# Shaping a minibinder against a bacterial SH3b domain-containing protein

The target is a bacterial SH3b domain-containing protein: MKKYFIYLIPFTVFILFGSVEAWEVKSGDLFHVTGCENGELLVPVVNMWSKPGGLLTGAKVVGKLSGDGREDHGLKCQGAVVRTLEVREFKGRTFLKIKSIVNSKIGWITDSFVGKKFSESKCKSFFSDPEHIKNCLGK

The starting design is a 68-residue minibinder: MTREEMEKEIDTFSEEELEKYIEVAEILAGFKAPKNTTVRQKREILFLLLEGLFLSPEEIKAIAKAMQ

Here is the predicted structure of the unmutated complex.
């Protein structure tokens, strides 16, 4: 039908906006965890879990991640830096197995806490501790 | 439950219910969310708290009832 193109344009625009808002992370990506929504800090700490499915499935908190950074360093809403190890779909949700660069712990979070992508090229300038630089570079 | 389904269920909660469920979620999470918030902000806070706990709105309601 010749008008299907016009009908699809609103749907296409919605998908593009959704893609921008739901930044798609893949295995190997580094990013800042964020506890913010629309630039406002709502959740200051993000728990890392031993497995997907959380508290009611017997999972344990294995680590904690800051959802925010120092505003006077230009890091508002740019929390802990993590490396994505695995992406898994589970019960209609996307779960990420991640490694925290600073605390070296490994655990699961939902993709709702994915913030700004972190460039691996910044590992040596952003971190000063040699162990953190090593974790950031994937060593 | 999809993110959209979860958000829709949270939208049905009164402000008093939101405050109650946020308080329970804060206890489970071990930290406090911001105070002096609008109803819309409370919905967003509860959503993220539940996401951080891997809990559904139905589950936090059941936990809150059990804690009374």
């Amino acid at each position: 039908m010749k008008k299907y193109f016009i009908y699809l344009i609103p749907f296409t625009v919605f998908i593009l906006f959704g893609s921008v808002e739901a930044w798609e992370v893949k295995s190997g990506d580094l990013f800042h965890v964020t506890g913010c929504e629309n630039g406002e800090l709502l959740v200051p700490v993000v728990n890392m879990w031993s497995k997907p499915g959380g508290l009611l499935t017997g999972a344990k908190v294995v680590g904690k991640l800051s959802g925010d950074g120092r505003e006077d360093h230009g890091l508002k809403c740019q929390g802990a830096v993590v490396r994505t190890l695995e992406v898994r779909e589970f019960k209609g949700r996307t779960f990420l197995k991640i490694k925290s660069i600073v605390n070296s712990k490994i655990g699961w979070i939902t993709d709702s806490f994915v913030g700004k992508k972190f460039s691996e090229s910044k590992c040596k300038s952003f971190f000063s501790d040699p162990e953190h630089i090593k974790n950031c570079l994937g060593k | 439950m999809t993110r959209e389904e979860m958000e829709k269920e949270i939208d049905t909660f009164s402000e008093e219910e939101l405050e109650k469920y946020i308080e329970v979620a804060e206890i489970l999470a071990g930290f406090k969310a911001p105070k002096n918030t609008t109803v819309r902000q409370k919905r967003e806070i509860l959503f993220l708290l539940l996401e951080g706990l891997f809990l559904s709105p139905e589950e936090i309601k059941a936990i809150a009832k059990a804690m009374q």

Every structure here is a model, and every verdict on binding comes from a prediction rather than a measurement.

## The binder's loops and their neighboring helices

The first variant combines p.Phe31Thr and p.Phe54Asn, and computed binding goes down sharply from the starting design, our initial reference. Both positions lie in binder loops. Phe31 rests on target Val43, Pro44 and Val45, while Phe54 covers a broad patch including Trp49, Gly53, Gly54, Phe95 and Thr110. With small polar residues replacing both rings, the model finds no reliable placement for the binder. Losing so much nonpolar surface at once may be the cause.

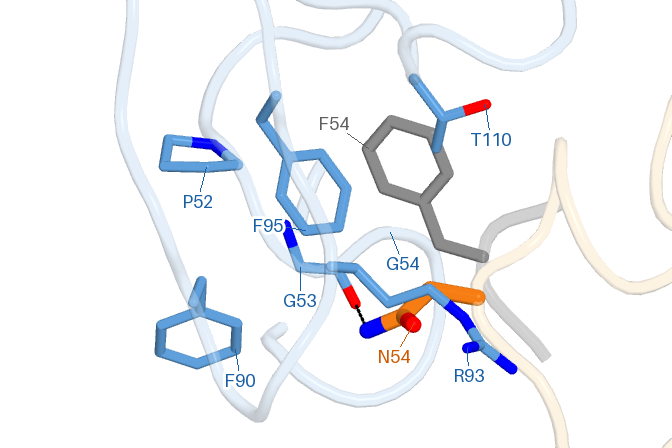
The binder's p.Phe54Asn near target Gly53, Gly54, Phe95 and Thr110, with the old side chain gray, the new one orange and target residues blue. In every panel, a dashed line is a polar contact in that particular model; the discussion ignores those that don't recur across predictions.

With p.Arg3Phe and p.Leu53Tyr, the predicted effect is strongly negative. In the reference, Arg3 in helix 1 hydrogen-bonds to target Ser112, and Leu53 in helix 3 only grazes target Trp49, Gly54 and Leu55. Phenylalanine cannot supply that hydrogen bond, and tyrosine needs more room than leucine. Either could matter, but the variant's position on the target is too uncertain to tell.

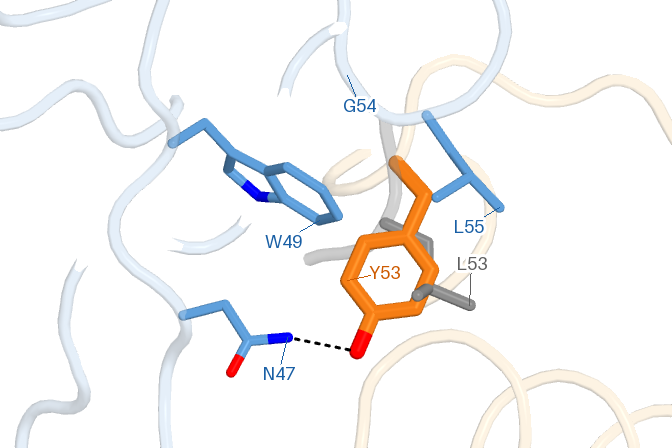
The binder's p.Leu53Tyr beside target Asn47, Trp49, Gly54 and Leu55.

Pairing p.Lys32Arg with p.Phe47Tyr comes out behind in the prediction. Loop position 32 just brushes target Pro44 with either side chain. In helix 3, the hydroxyl of Tyr47 turns a faint contact with target Ser112 into a hydrogen bond, while binder Arg3 loses its bond to that same serine. The new bond thus looks more like an exchange than an addition.

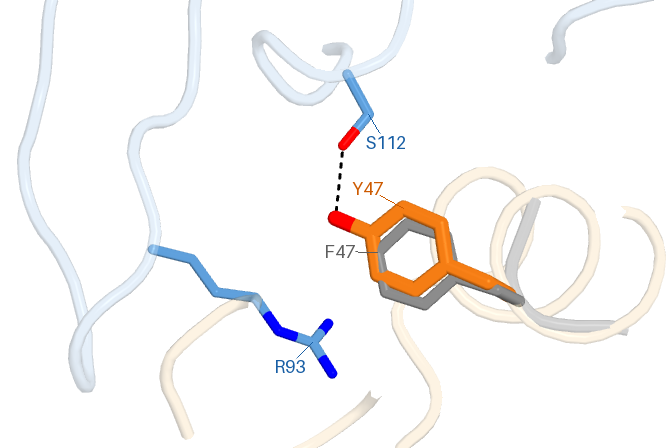
The binder's p.Phe47Tyr with target Arg93 and Ser112.

Next come p.Phe54His and p.Leu55Trp, and the modelled interface deteriorates badly. Histidine puts a smaller, more polar ring on the patch Phe54 covered, and tryptophan adds considerable bulk where binder Leu55 lay against target Leu56. No dependable binding arrangement emerges, so we cannot tell which of these loop neighbors is responsible.

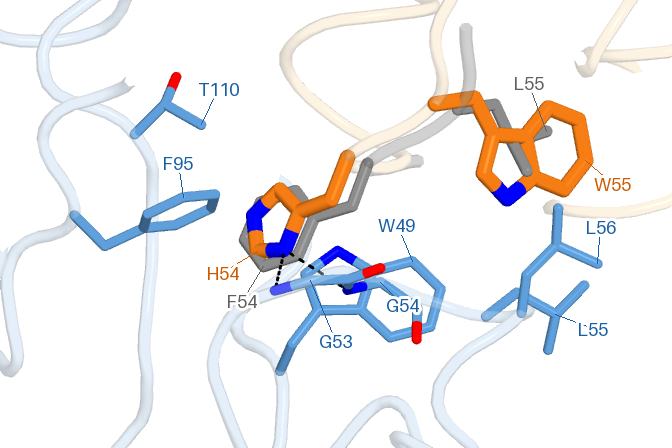
The binder's p.Phe54His and p.Leu55Trp near target Trp49, Gly53, Gly54, Leu56 and Phe95.

## The polar sites around target Asn47 and Arg93

The variant carrying p.Phe31Asn and p.Glu51Asp scores far above the reference in the prediction. Asn31 gives up the ring's contacts with target Val43 and Pro44, stays against Val45, and hydrogen-bonds to target Asn47 and Lys64. In helix 3, Asp51 no longer leans on target Ser112 and Phe113, yet keeps the glutamate's salt bridge to Arg93 and hydrogen bonds to Thr110 and Ser112.

The surroundings adjust too. The backbone of binder Gly30 bonds to target Lys64, binder Pro34 settles against target Pro44, and binder Arg3 trades target Ser112 for a salt bridge with Glu37, although binder Leu49 leaves target Val43. The richer polar network plausibly explains the gain, but neither mutation can be credited alone. Both are carried forward in the new reference.

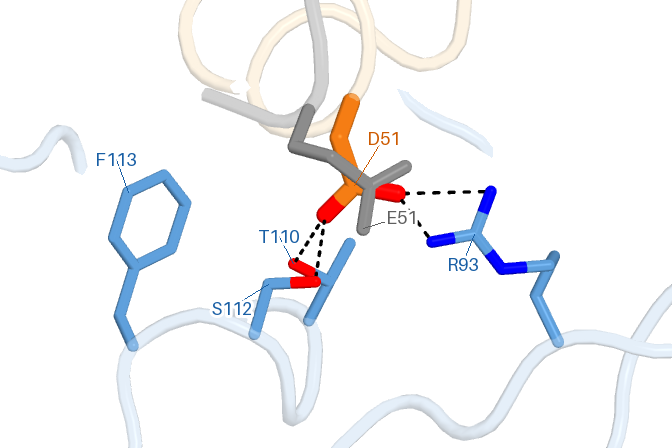
The binder's p.Glu51Asp among target Arg93, Thr110, Ser112 and Phe113.

Introducing p.Asn31Tyr and p.Phe54Gln sends computed binding steeply down. Tyr31 restores ring contact with target Val43 and Pro44, but the hydrogen bonds to Asn47 and Lys64 vanish, along with the binder's Gly30 bond and Pro34 contact with target Pro44. By now Phe54 covers just target Gly53, Gly54 and Phe95, and Gln54 keeps these while adding Thr110. The clearest loss is therefore around position 31, suggesting that polar partners are worth more there than nonpolar coverage.

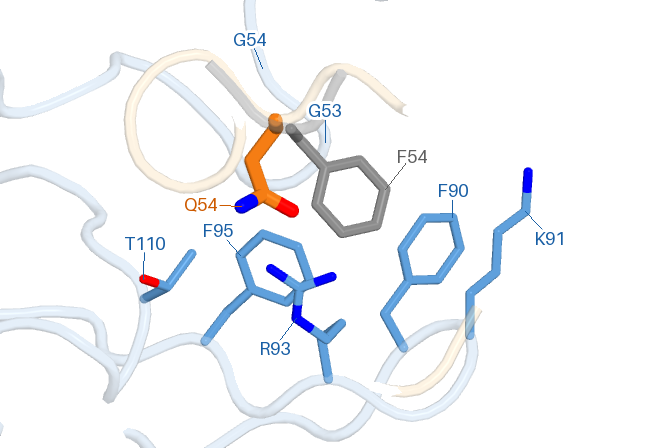
The binder's p.Phe54Gln beside target Gly53, Gly54, Phe95 and Thr110.

For p.Asp51Lys with p.Gly52Ile, the predicted effect is heavily negative, and the binder cannot be placed with any certainty. Lysine brings a positive charge to where Asp51 paired with the positive target Arg93. Isoleucine adds a branched side chain where the Gly52 backbone comes close enough to hydrogen-bond with target Trp49. Repulsion and crowding are both reasonable suspects.

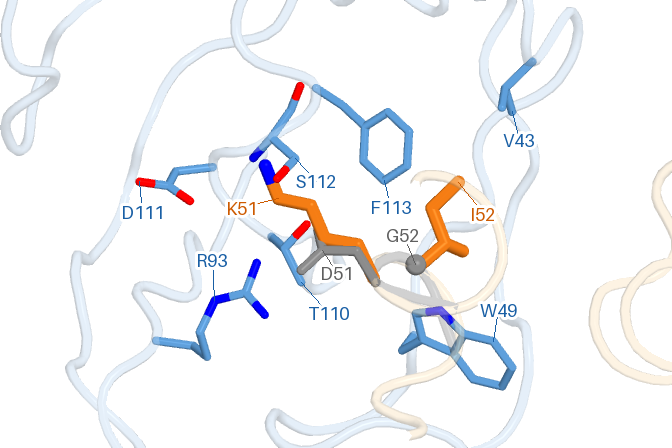
The binder's p.Asp51Lys and p.Gly52Ile, laid onto the reference pose near target Trp49, Arg93, Thr110 and Ser112.

The loop mutations p.Lys32Gln and p.Ala33Leu leave the variant far behind in the prediction. Their own contacts hardly change: position 32 still skims target Pro44, and position 33 skims Leu42 and Pro44. Next door, however, binder Asn31 loses target Asn47 and Lys64 and bonds to the Val45 backbone instead, while binder Arg3 regains target Ser112. Residues that scarcely meet the target may still matter by positioning a neighbor.

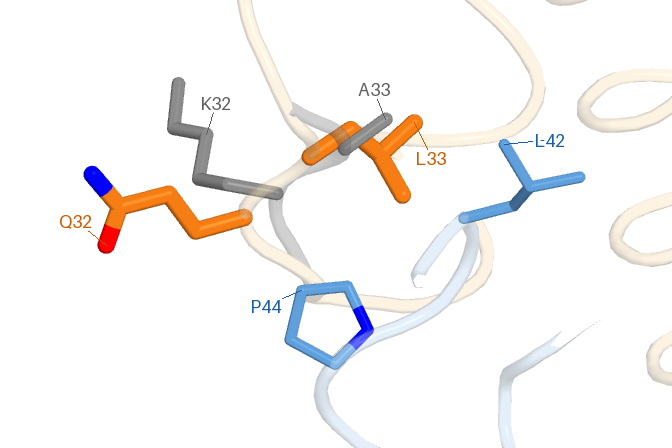
The binder's p.Ala33Leu and p.Lys32Gln next to target Leu42 and Pro44.

## Around target Leu42, Phe113 and Arg93

With p.Leu48Ala and p.Phe54Trp, the modelled interface deteriorates severely. Leu48 in helix 3 nestles against target Leu42, Val43 and Phe113, whereas alanine only just reaches the last two. Trp54 extends its position's contacts to target Pro52 and Thr110, and binder Asn31 adds a bond to the target Val45 backbone. These additions do not rescue the variant, possibly because the hydrophobic patch under position 48 is left underfilled.

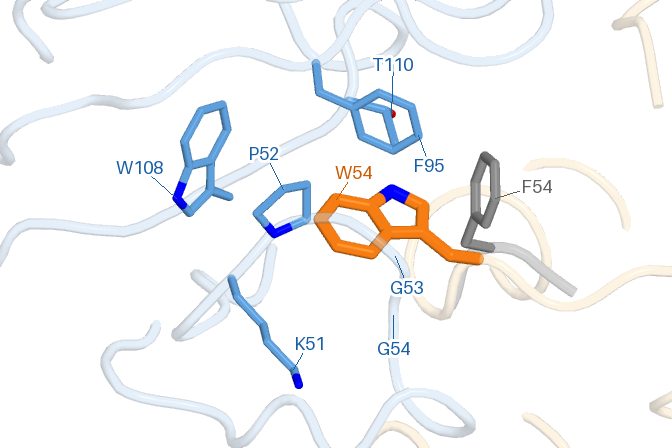
The binder's p.Phe54Trp against target Pro52, Gly53, Gly54, Phe95 and Thr110.

Computed binding holds about level with p.Pro34Asp and p.Arg40Leu, so the reference stays. Asp34 keeps the loop against target Leu42 and Pro44 and adds a backbone-to-backbone hydrogen bond with Leu42, plausibly because it has the amide hydrogen that proline lacks. Leu40 in helix 3 gives up the arginine's salt bridge to target Glu40. Meanwhile binder Glu44 escapes the like charge of that glutamate and touches target Glu37. Gains and losses may simply cancel.

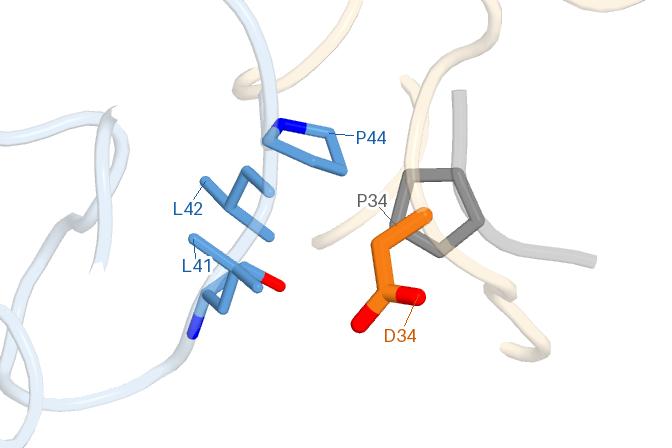
The binder's p.Pro34Asp alongside target Leu41, Leu42 and Pro44.

The combination of p.Pro34Val and p.Gly52Arg scores far below the reference in the prediction. Val34 also makes the backbone bond to target Leu42 and adds contact with Leu41. Arg52 retains the backbone bond to target Trp49, bonds to the Val45 backbone, and presses against Val46, Asn47, Trp49 and Phe113. Binder Gln41 moves from target Glu40 to Leu42. So many new contacts do not explain a decline, though burying a large charged group in a glycine's space could be costly.

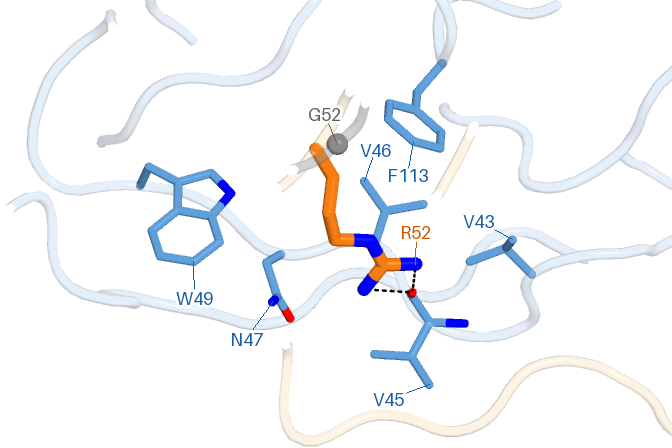
The binder's p.Gly52Arg among target Val45, Val46, Asn47, Trp49 and Phe113.

When p.Met6Gln joins p.Arg40Val, the predicted effect is negative. Gln6 in helix 1 hydrogen-bonds to target Arg93, which the methionine only brushed. Val40, like Leu40, loses the salt bridge to target Glu40, and binder Glu44 again shifts toward target Glu37. This time binder Pro34 also slips off target Pro44. An exposed hydrogen bond, competing with water, may be too little to cover those losses.

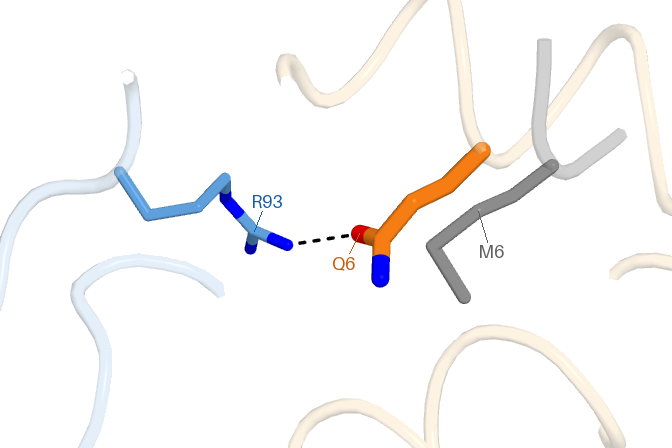
The binder's p.Met6Gln next to target Arg93.

## The loops again, and the face of helix 3

With p.Ala33Val and p.Phe54Gly, computed binding goes up, and both mutations enter the new reference. Val33 touches target Leu42 and Pro44 as lightly as alanine did. Gly54 sheds the ring's contact with target Phe95 and merely skims Gly53, Gly54 and Arg93, while binder Gln41 gains contact with target Leu42.

These contacts do not readily explain the improvement. Glycine might let the backbone turn more comfortably out of helix 3, or valine might steady its own loop. Either way, this design needs no ring at position 54, which cautions against blaming the earlier declines on its removal alone.

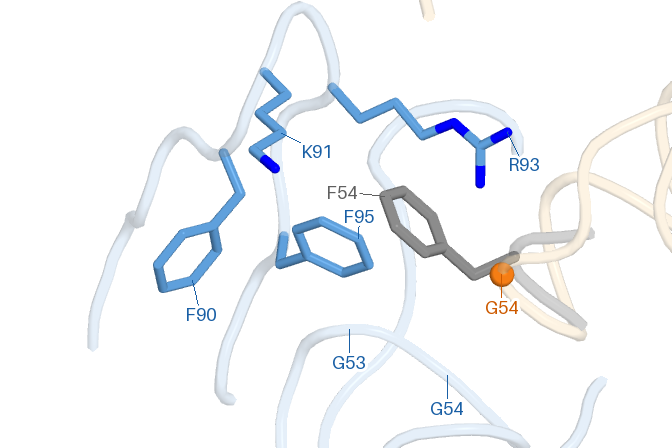
The binder's p.Phe54Gly near target Gly53, Gly54, Arg93 and Phe95.

A variant with p.Asn31Gln and p.Phe47Leu comes out far behind in the prediction. Gln31 has the same amide on a longer stalk: it keeps target Asn47 and bonds to the Val45 backbone, but misses Lys64. Leu47 loses the slight contact with target Ser112, which binder Arg3 now bonds to. Binder Gln41 leaves target Leu42, and binder Asp51 ends up near the like charge of target Asp111. The reach of the amide may matter as much as its chemistry.

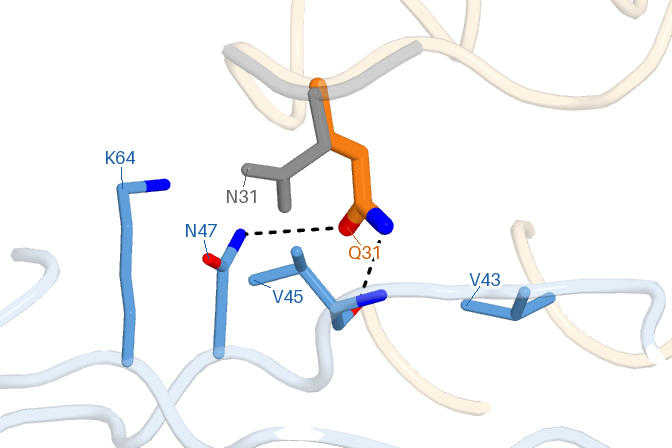
The binder's p.Asn31Gln with target Val43, Val45, Asn47 and Lys64.

Under p.Leu48Asp and p.Leu55Arg, the modelled interface deteriorates drastically, leaving no trustworthy placement. Both mutations put charges on hydrophobic contacts, with position 48 facing target Leu42, Val43 and Phe113, and position 55 facing target Leu56. Charged groups pay heavily for shedding water, and these nonpolar residues would offer little in return.

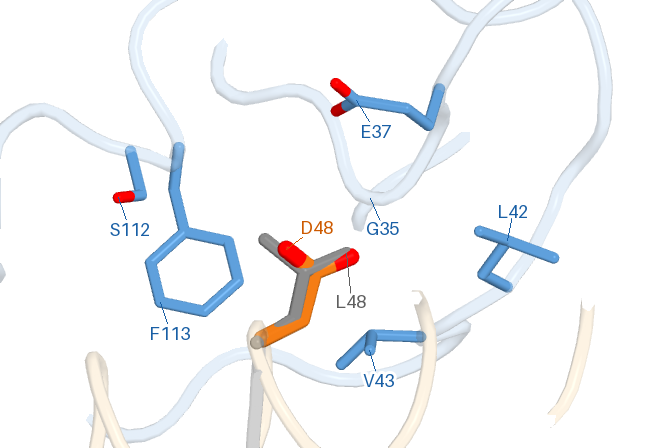
The binder's p.Leu48Asp, laid onto the reference pose near target Glu37, Leu42, Val43 and Phe113.

Combining p.Asn31Ser with p.Leu55Arg also drives computed binding far down, again without a settled binding arrangement. Serine is probably too short to span target Asn47 and Lys64 as asparagine does. Arginine again replaces the leucine facing target Leu56, and its presence in both declines makes it a suspect, though it is never tested alone.

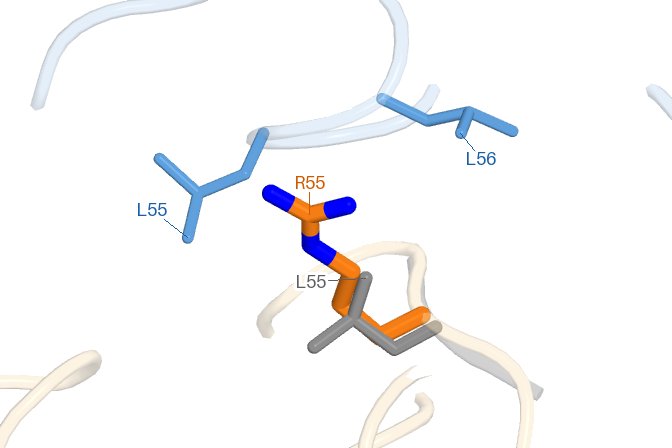
The binder's p.Leu55Arg beside target Leu55 and Leu56.

The helix 3 pair p.Phe47Leu and p.Leu48Phe scores below the reference in the prediction. Phe48 retains target Leu42, Val43 and Phe113 and spreads onto Gly35, Cys36, Glu37 and Ser112. As in the other Leu47 variant, position 47 loses touch with the target, binder Arg3 bonds to target Ser112, and binder Gln41 leaves target Leu42. That repeated pattern hints that Leu47 carries some of the cost, so the site may well have room for a ring at 48.

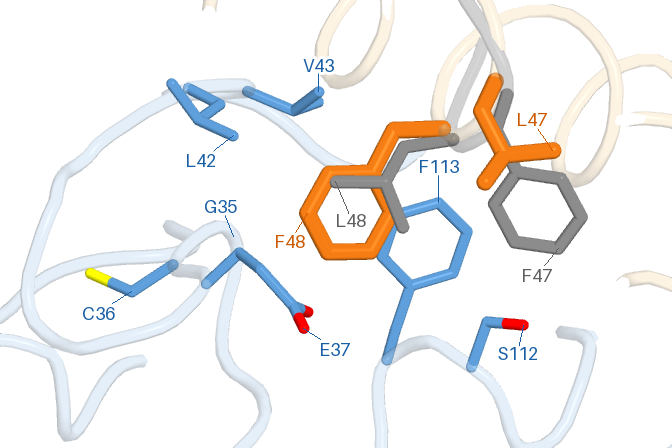
The binder's p.Leu48Phe and p.Phe47Leu near target Glu37, Leu42, Val43, Ser112 and Phe113.

For p.Met6Val with p.Leu55Ile, the predicted effect is roughly neutral, and the reference is kept. Ile55 preserves the hydrophobic contact with target Leu56. Met6 lies against target Arg93 in the current reference, but Val6 falls short, and binder Met1 loses its backbone bond to target Lys91. These helix 1 contacts appear to contribute little.

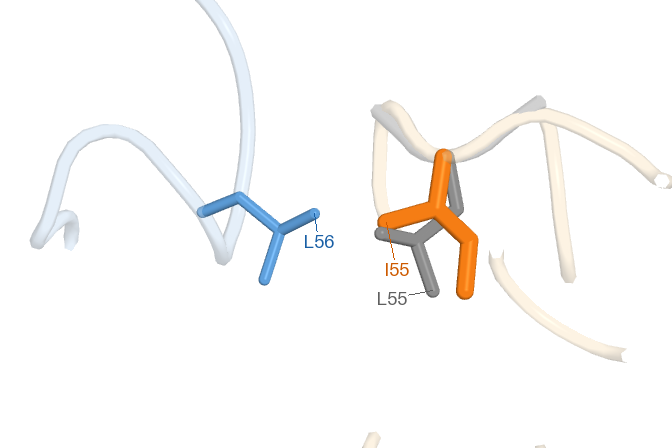
The binder's p.Leu55Ile against target Leu56.

## What this target wants from a binder

The best design carries p.Phe31Asn, p.Ala33Val, p.Glu51Asp and p.Phe54Gly. It comes out far ahead of the start in the prediction, with a confidently modelled interface.

Its sequence is: MTREEMEKEIDTFSEEELEKYIEVAEILAGNKVPKNTTVRQKREILFLLLDGLGLSPEEIKAIAKAMQ

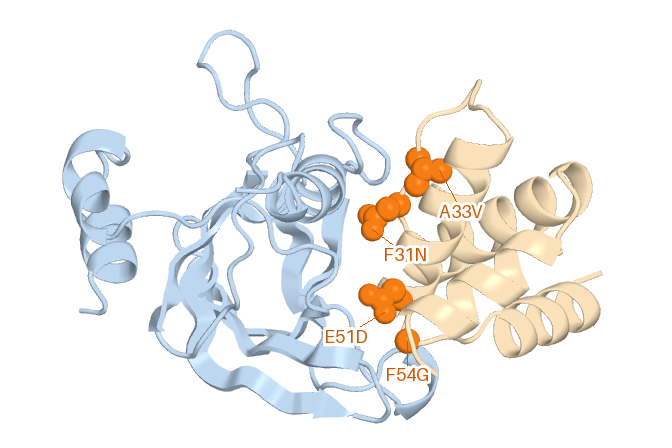
The whole final complex, with the target pale blue, the binder pale orange and the side chains that differ from the start as orange spheres.

Because the mutations come in pairs, preferences at single positions are inferences. The predictions favor two polar anchors on the binder. One is asparagine at 31, reaching target Asn47 and Lys64 with support from the backbone of binder Ala29 and Gly30. The other is an acid at 51, aspartate in the best design, meeting target Arg93, Thr110 and Ser112.

Alongside these, they favor hydrophobic side chains: leucine at 48 for target Leu42, Val43 and Phe113, and leucine or isoleucine at 55 for target Leu56. Binder Pro34 and Ile45 help cover target Leu42. Glycine suits position 52, close to target Trp49, and Gly54 works well together with Val33. Phe47 seems worth keeping despite its light contact, while positions 6, 34 and 40 tolerate some change.

The predictions argue against charges on the hydrophobic contacts, a positive residue at 51, bulk at 52, and loop changes that pull Asn31 from its partners. They also give little reward for extra contact as such, since several variants that touch more of the target have lower computed binding.